Mutating a minibinder against a Clostridium PqqD family protein

The target was a PqqD family protein from Clostridium, or possibly one domain of it, and the binder was a helical miniprotein of 67 residues.

Target sequence: MFNKKNKEKSQENFMIYRPLRKIEQWSVSDKKVKLFFNHNKPVEKFVRWLIKKSKVNDIELDEMGSMVWQLCDGTKTVYDIALALAQKFDDTEQNAINRLIMFLRYLSQKGWITFEKQ

Starting binder: EIDFIALAAKATSIETLLKLFQEFDKYFDKFIQKFFRDKSKDQKEAERFFSQYDKLFSIVEEKIKKQ

Co-folded model of the target and the binder:
């Protein structure tokens, strides 16, 4: 894994990426998204399967997270999503960007989204 | 305050490691969603949770490899 010293350039490149949901089974109820998980049927990555299987309960996102999730349809850039959040929740653009980047990192680490480059 | 790294390093079975990881993962989920919602939360605290996640996952992978 190469050089993280270009953090500012990496953030600029990241802002034009388009996050895309990878979980196909989810629903919206009362402004909250609920994610439904199936275990990975093939036994590759046995450790990952065990970790995910023991997480029996589905995940419910709060209102802000649910808005982000619904906007991760591959048509909006990270910047577009951040602006929508700042406006909806009365936040500065920079604070919305900073928080959104961390939330998208979380979703990506969980394997729930991917990023399409322009 | 629970030191998941120390507990994972001392764990003698894969089952114990996986349970520790699952417990940390619950805290991680709750923290990130609260961090995202709460404008006053410190970004350094979030980075610490991400670092702990990576370390725990590495410990699990290494102990699985040695079996």
């Amino acid at each position: 894994m190469f050089n993280k010293k270009n953090k500012e350039k990496s953030q600029e490149n990241f802002m034009i990426y388009r996050p895309l949901r990878k979980i196909e089974q989810w629903s919206v109820s009362d402004k909250k998204v609920k994610l439904f998980f199936n275990h990975n049927k093939p036994v590759e990555k046995f450790v990952r399967w065990l970790i995910k299987k023991s997480k029996v309960n589905d995940i419910e996102l709060d209102e802000m997270g649910s808005m982000v999730w619904q906007l991760c349809d591959g048509t909006k850039t990270v910047y577009d999503i951040a602006l929508a959040l700042a406006q909806k929740f009365d936040d500065t653009e920079q604070n919305a960007i900073n928080r959104l980047i961390m939330f998208l990192r979380y979703l990506s680490q969980k394997g729930w989204i991917t990023f399409e480059k322009q | 305050e629970i030191d998941f790294i120390a507990l994972a390093a001392k764990a003698t079975s894969i089952e114990t490691l996986l349970k520790l990881f699952q417990e940390f993962d619950k805290y991680f989920d709750k923290f990130i969603q609260k961090f995202f919602r709460d404008k006053s939360k410190d970004q350094k605290e979030a980075e610490r949770f991400f670092s702990q996640y990576d370390k725990l996952f590495s410990i699990v992978e290494e102990k699985i490899k040695k079996q």

The site centered on a target helix presenting Met102, Phe103 and Tyr106 among the polar Arg99, Arg105, Gln109 and Lys110, next to a hydrophobic patch around Met64. The binder lay against it with its second and third helices and the loop between them. All structures and binding changes described here were computed, not measured. Each mutant was made from, and compared with, the best design so far, called the parent.

1. Mutating binder aspartate 25 to asparagine was strongly disfavored by the calculation. Asp25, on the second helix, had formed a salt bridge with target Lys110, and the mutant could not be placed reliably on the target. The two side chains are nearly the same shape, so the lost charge was the likely cause. The starting design remained the parent.

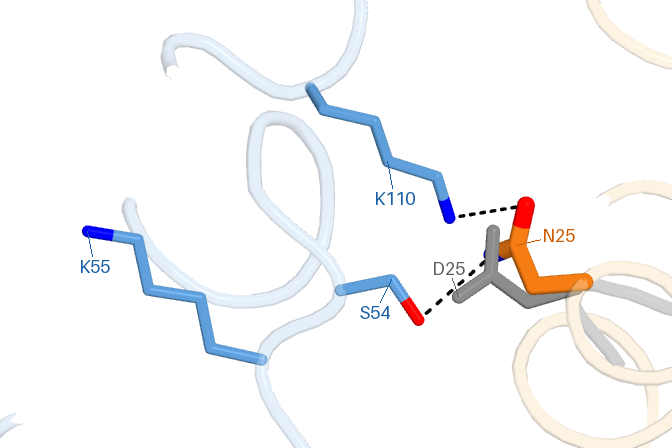
Aspartate 25 to asparagine near target Lys110, with the old side chain in gray, the new one in orange and target residues in blue. The close-ups each come from a single predicted structure, whose polar contacts are dashed; only those that persist from model to model count as bonds in the text.

2. With binder lysine 39 changed to asparagine, predicted binding improved. The loop lysine had hydrogen-bonded to the backbone of target Phe89 and Asp90 and rested on Asp91. Asparagine instead lay against target Arg99 and hydrogen-bonded to it, although binder Arg37 lost its salt bridge to target Asp62. A short, neutral residue may sit more comfortably beside that arginine. This mutant became the parent.

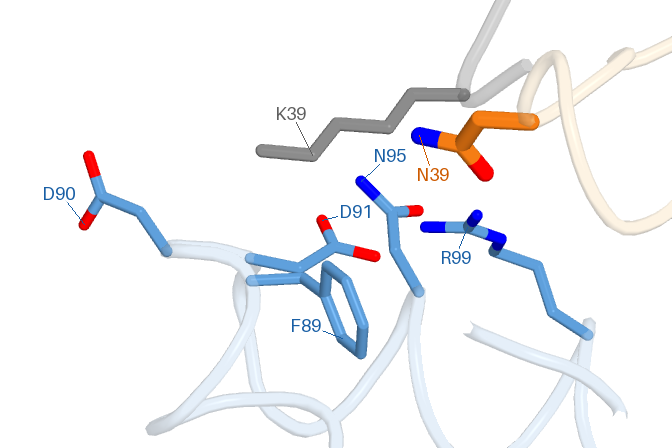
Lysine 39 to asparagine, with target Phe89, Asp90, Asp91 and Arg99.

3. Binder isoleucine 32 to methionine was predicted to stabilize the complex. From the second helix, isoleucine had touched target Tyr106, whereas methionine reached Met102 as well. Its longer, unbranched chain probably followed this hydrophobic surface more closely. Met32 was carried forward.

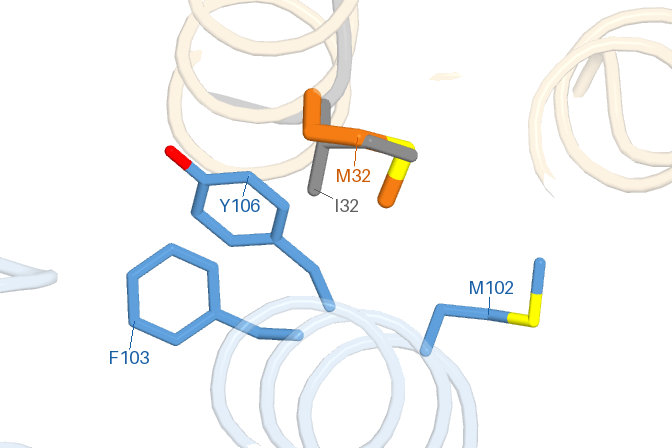
Isoleucine 32 to methionine, with target Met102, Phe103 and Tyr106.

4. Changing binder phenylalanine 57 to isoleucine left predicted binding essentially unchanged. This third-helix residue traded contact with target Ile51 and Lys52 for contact with Val47. One hydrophobic contact apparently served as well as another, and the parent was kept.

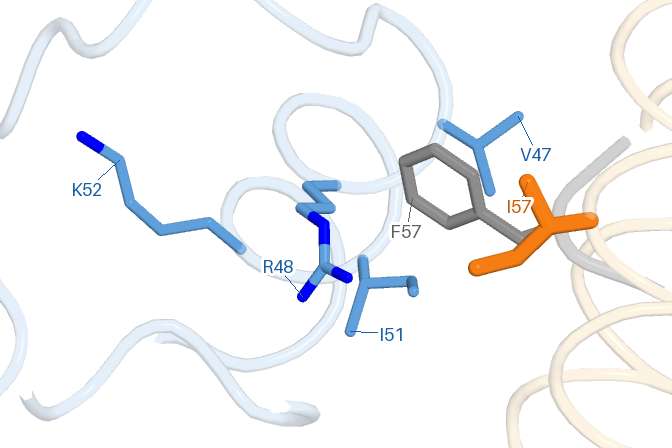
Phenylalanine 57 to isoleucine, with target Val47, Ile51 and Lys52.

5. A double mutant, binder phenylalanine 28 to glutamine and tyrosine 53 to asparagine, underperformed badly in silico. Phe28, on the second helix, had covered target Tyr106, Gln109 and Lys110, while Tyr53, on the third, leaned on Gln109. Both new amides hydrogen-bonded to Gln109, but position 28 no longer packed against the target. The bonds seemed a poor exchange for aromatic surface, though the blame could not be divided between the mutations. Neither was kept.

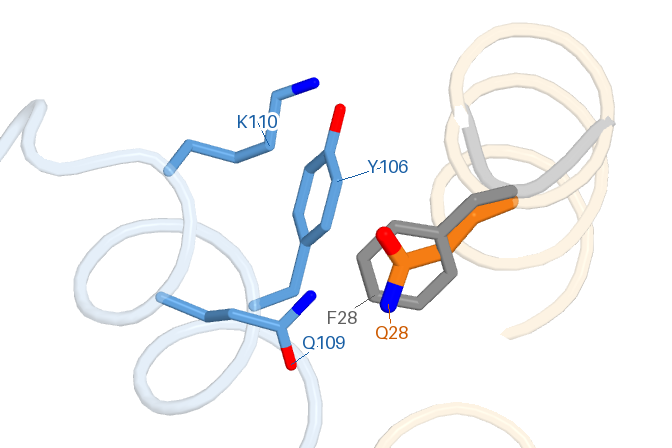
Phenylalanine 28 to glutamine, with target Tyr106, Gln109 and Lys110.

6. Binder phenylalanine 50 to tryptophan sharply reduced predicted binding. The phenyl ring, on the third helix, had lain against target Met102, Arg105, Tyr106 and Gln109. With tryptophan, the calculation found no trustworthy arrangement of the complex, perhaps because the larger ring had no room. The parent stood.

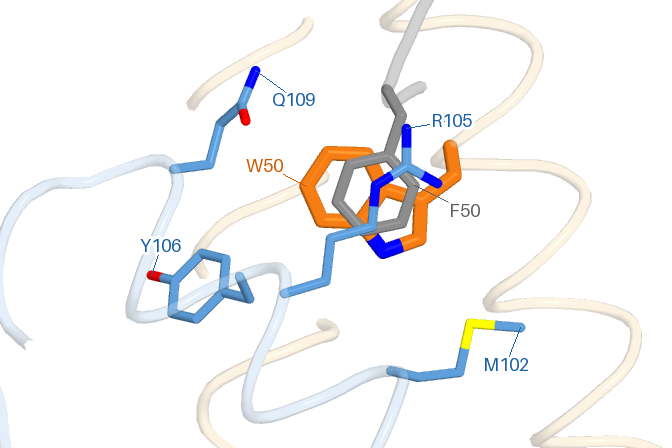
Phenylalanine 50 to tryptophan, with target Met102, Arg105, Tyr106 and Gln109.

7. The calculation disfavored binder asparagine 39 to glutamate, and it was dropped. Asparagine had rested on target Arg99, but glutamate made no lasting contact with the target, despite a charge that might have paired with the arginine. Repulsion from nearby target Asp91 was one possible reason.

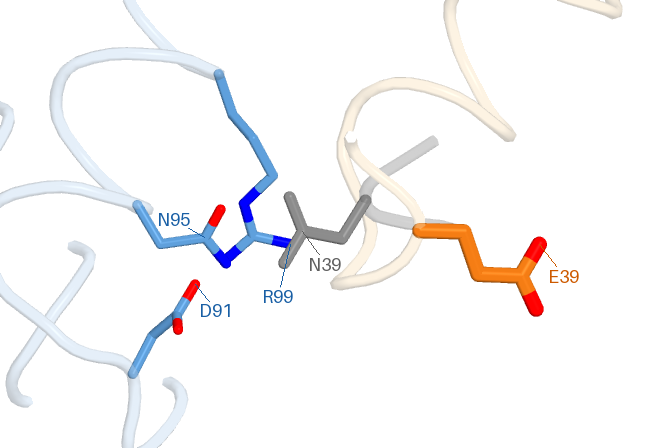
Asparagine 39 to glutamate, with target Asp91, Asn95 and Arg99.

8. Binder asparagine 39 to glycine, together with phenylalanine 50 to tyrosine, was predicted to destabilize the complex severely. Glycine only grazed target Arg99. Tyrosine kept the old ring's contacts and added hydrogen bonds to the backbone of target Met102 and Tyr106, so the contacts offered little explanation for so large a loss. Crowding at position 50 was plausible, but this pair alone could not establish it. The parent was retained.

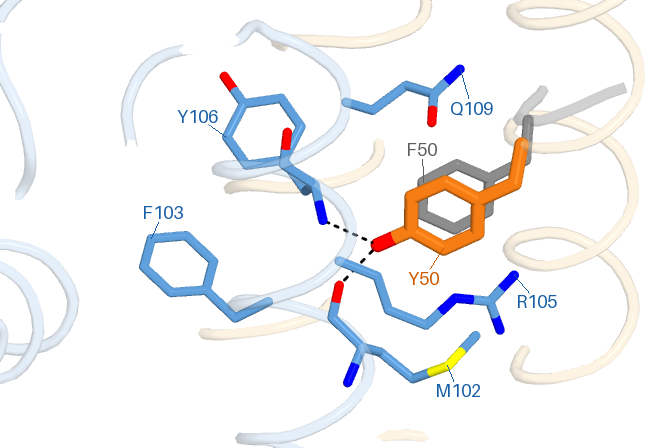
Phenylalanine 50 to tyrosine, with target Met102, Arg105, Tyr106 and Gln109.

9. Combining binder phenylalanine 35 to alanine with arginine 37 to tryptophan greatly reduced predicted binding. Both lay near the end of the second helix. Alanine gave up the contact with target Met102. Arginine had only brushed target Asp62 and Arg99, whereas tryptophan pressed against Met64, Leu85, Arg99 and Phe103. The binder shifted, pulling its Phe28 off target Gln109 and Lys110 and its Met32 off Met102. The new packing may have come at the expense of the established fit, and the pair was discarded.

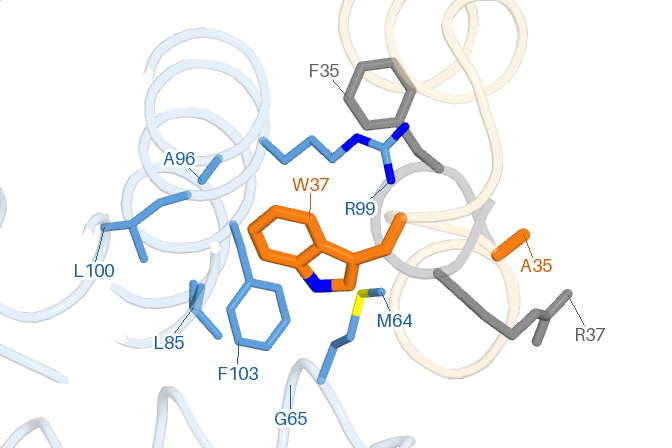
Arginine 37 to tryptophan and phenylalanine 35 to alanine, with target Met64, Leu85, Arg99 and Phe103.

10. Binder phenylalanine 21 to tryptophan performed about as well as the parent in silico and was not adopted. Phenylalanine, on the second helix, had packed against target Ile51, while tryptophan merely skimmed Ser54. That this cost nothing evident suggested a tolerant, peripheral position.

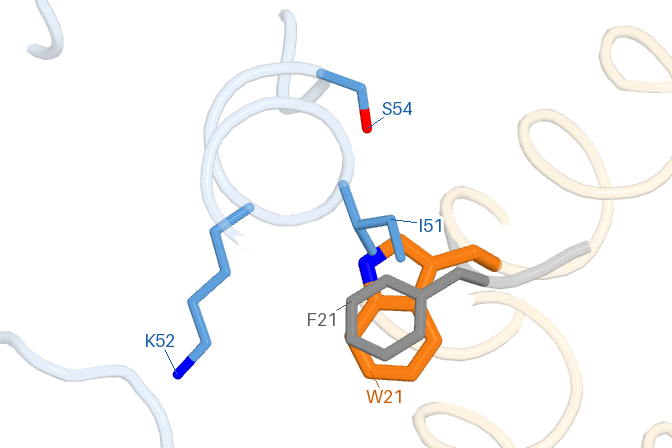
Phenylalanine 21 to tryptophan, with target Ile51, Lys52 and Ser54.

11. Binder leucine 18 to glutamate plus phenylalanine 36 to isoleucine was disfavored by the calculation. Leu18, early in the second helix, had touched target Ile51, but glutamate scarcely reached Lys53. Phe36, at the far end, had packed against target Met64, Gly65, Val68, Arg99 and Phe103. Isoleucine lost Gly65, Val68 and a backbone hydrogen bond to Arg99. Either the charge at 18 or the β-branched shape at 36 could have been responsible, and neither was carried forward.

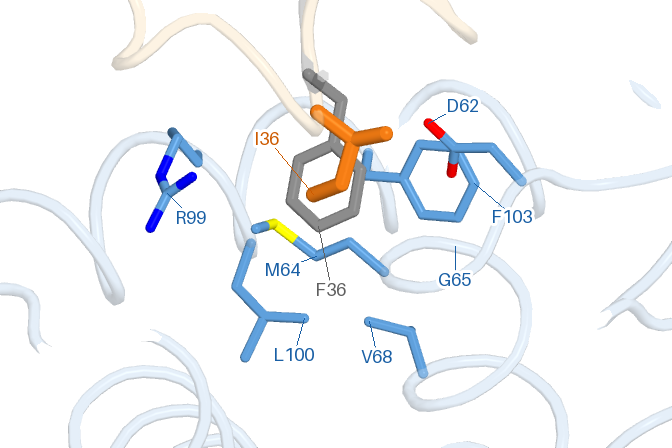
Phenylalanine 36 to isoleucine, with target Met64, Gly65, Val68, Arg99 and Phe103.

12. Replacing binder aspartate 29 with tyrosine caused a large drop in predicted binding. From the second helix, Asp29 had hydrogen-bonded to target Tyr106 and formed a salt bridge with Lys110. Tyrosine lost both, instead resting on Tyr106 and bonding to the backbone of target Glu60, while binder Phe28 came away from Gln109 and Lys110. As at position 25, an acid facing Lys110 appeared hard to replace. The parent was unchanged.

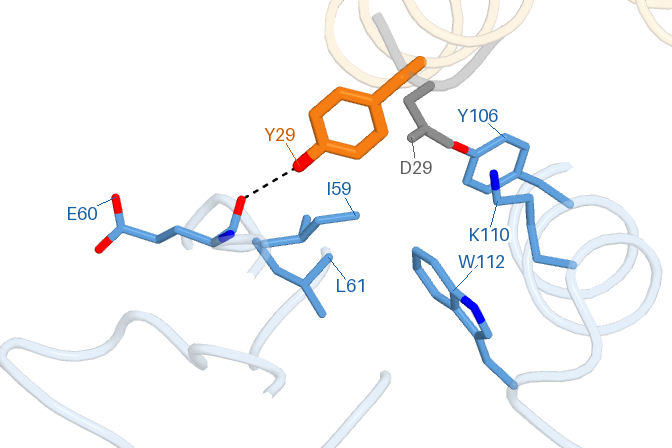
Aspartate 29 to tyrosine, with target Glu60, Tyr106 and Lys110.

13. The mutant with binder phenylalanine 50 changed to serine outperformed the parent in silico. Serine surrendered the ring's packing on target Met102 and Tyr106 but hydrogen-bonded to Arg105 and Gln109, and binder Asp54 gained a salt bridge to Arg105. Taken with the tryptophan and tyrosine mutants, this suggested a tight spot where a small polar residue let the third helix engage the target's polar side chains. It became the new parent.

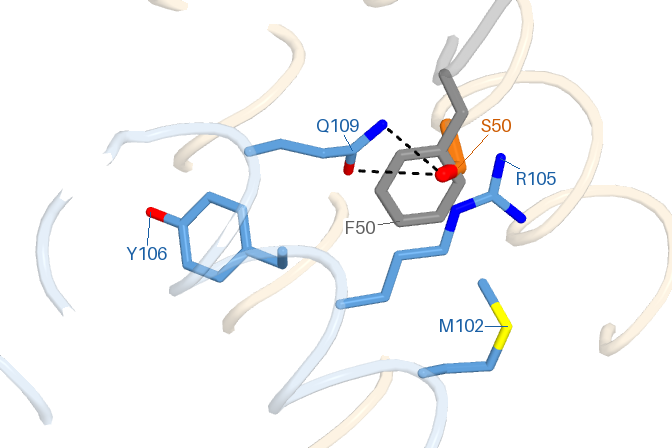
Phenylalanine 50 to serine, with target Met102, Arg105, Tyr106 and Gln109.

14. Binder asparagine 39 to glycine, now on its own, made no appreciable difference to predicted binding, and Asn39 stayed. Glycine lost the hydrogen bond and most of the contact with target Arg99, but the backbone of binder Arg37 picked up a bond to it. The amide thus seemed dispensable, and its earlier benefit may have come from removing lysine. The result also pointed to Tyr50 as the problem in mutant 8, although the parents differed.

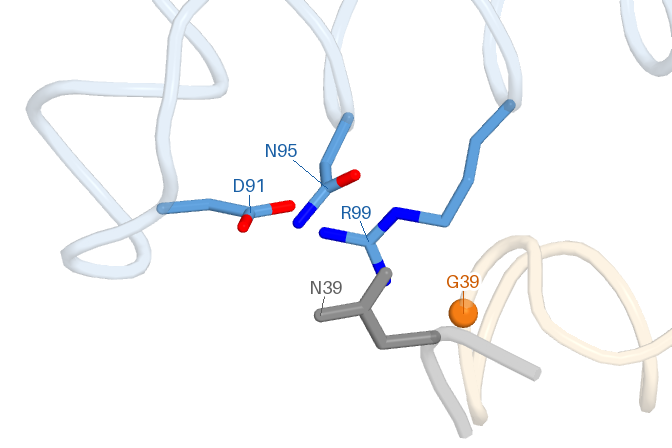
Asparagine 39 to glycine, with target Asp91, Asn95 and Arg99.

15. The calculation favored binder phenylalanine 36 to leucine combined with isoleucine 64 to tyrosine. Leucine held on to target Met64, Arg99 and Phe103 but lost Gly65, Val68, Leu85 and the backbone bond to Arg99. Near the end of the third helix, Ile64 had hardly reached target Leu50, whereas tyrosine packed against Phe46 and Trp49. Binder Ile14, Leu18 and Phe21 also gained contacts with target Trp49, Lys53 and Leu50, respectively. Fuller coverage of this second patch could explain the gain, but neither mutation was tested alone. Both passed into the parent.

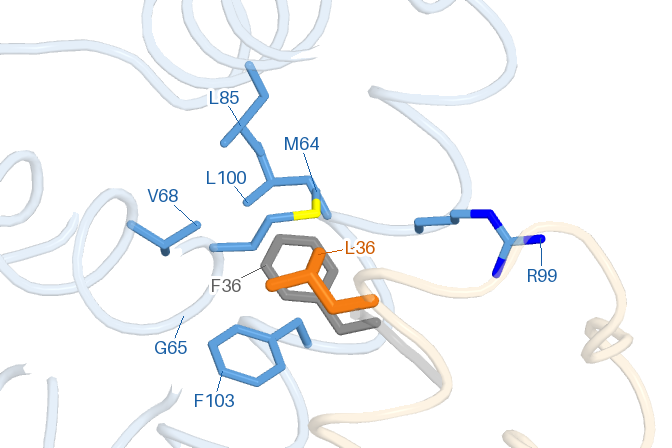
Phenylalanine 36 to leucine, with target Met64, Val68, Leu85, Arg99 and Phe103.

16. Predicted binding was about the same after binder isoleucine 14 was changed to leucine. Both isomers, at the start of the second helix, packed against target Trp49, which apparently did not discriminate between them. The parent was kept.

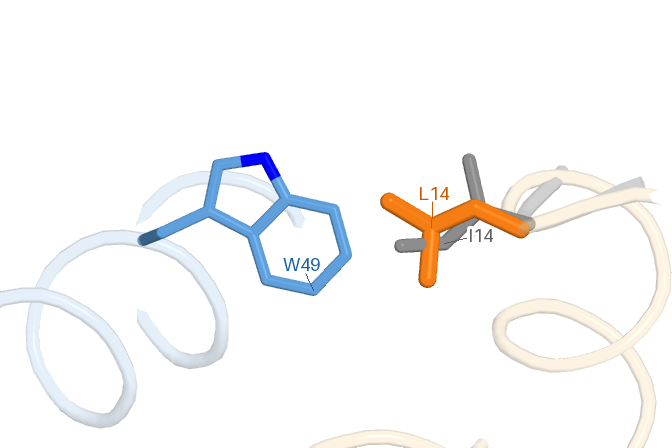
Isoleucine 14 to leucine, with target Trp49.

The best design overall was mutant 15, carrying Met32, Leu36, Asn39, Ser50 and Tyr64. Its interface was modelled with confidence, and its predicted binding was far better than that of the starting design.

Final binder: EIDFIALAAKATSIETLLKLFQEFDKYFDKFMQKFLRDNSKDQKEAERFSSQYDKLFSIVEEKYKKQ

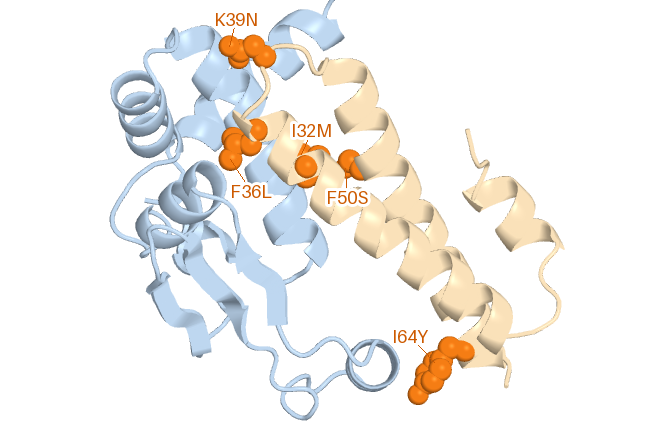
The final complex, with the target in pale blue, the binder in pale orange and side chains that differ from the start as orange spheres.

For this target, the predictions favored aspartates at binder positions 25 and 29, facing target Lys110, and a hydrophobic ridge over target Met64, Met102, Phe103 and Tyr106. Methionine was preferred to isoleucine at 32 in that ridge, while the case for Phe28, Phe35 and Leu36, and for nearby Tyr53, rested on double mutants. Binder position 50 did best small and polar, facing target Arg105 and Gln109, and position 39 short and uncharged beside target Arg99. A second patch, target Phe46, Trp49 and Leu50, suited hydrophobic binder residues, probably including an aromatic at 64, with some latitude at 14, 21 and 57. The predictions argued against removing either aspartate, putting a large ring at 50 or a long charged residue at 39, and assuming that an added hydrogen bond or extra packing would make up for a disturbed fit.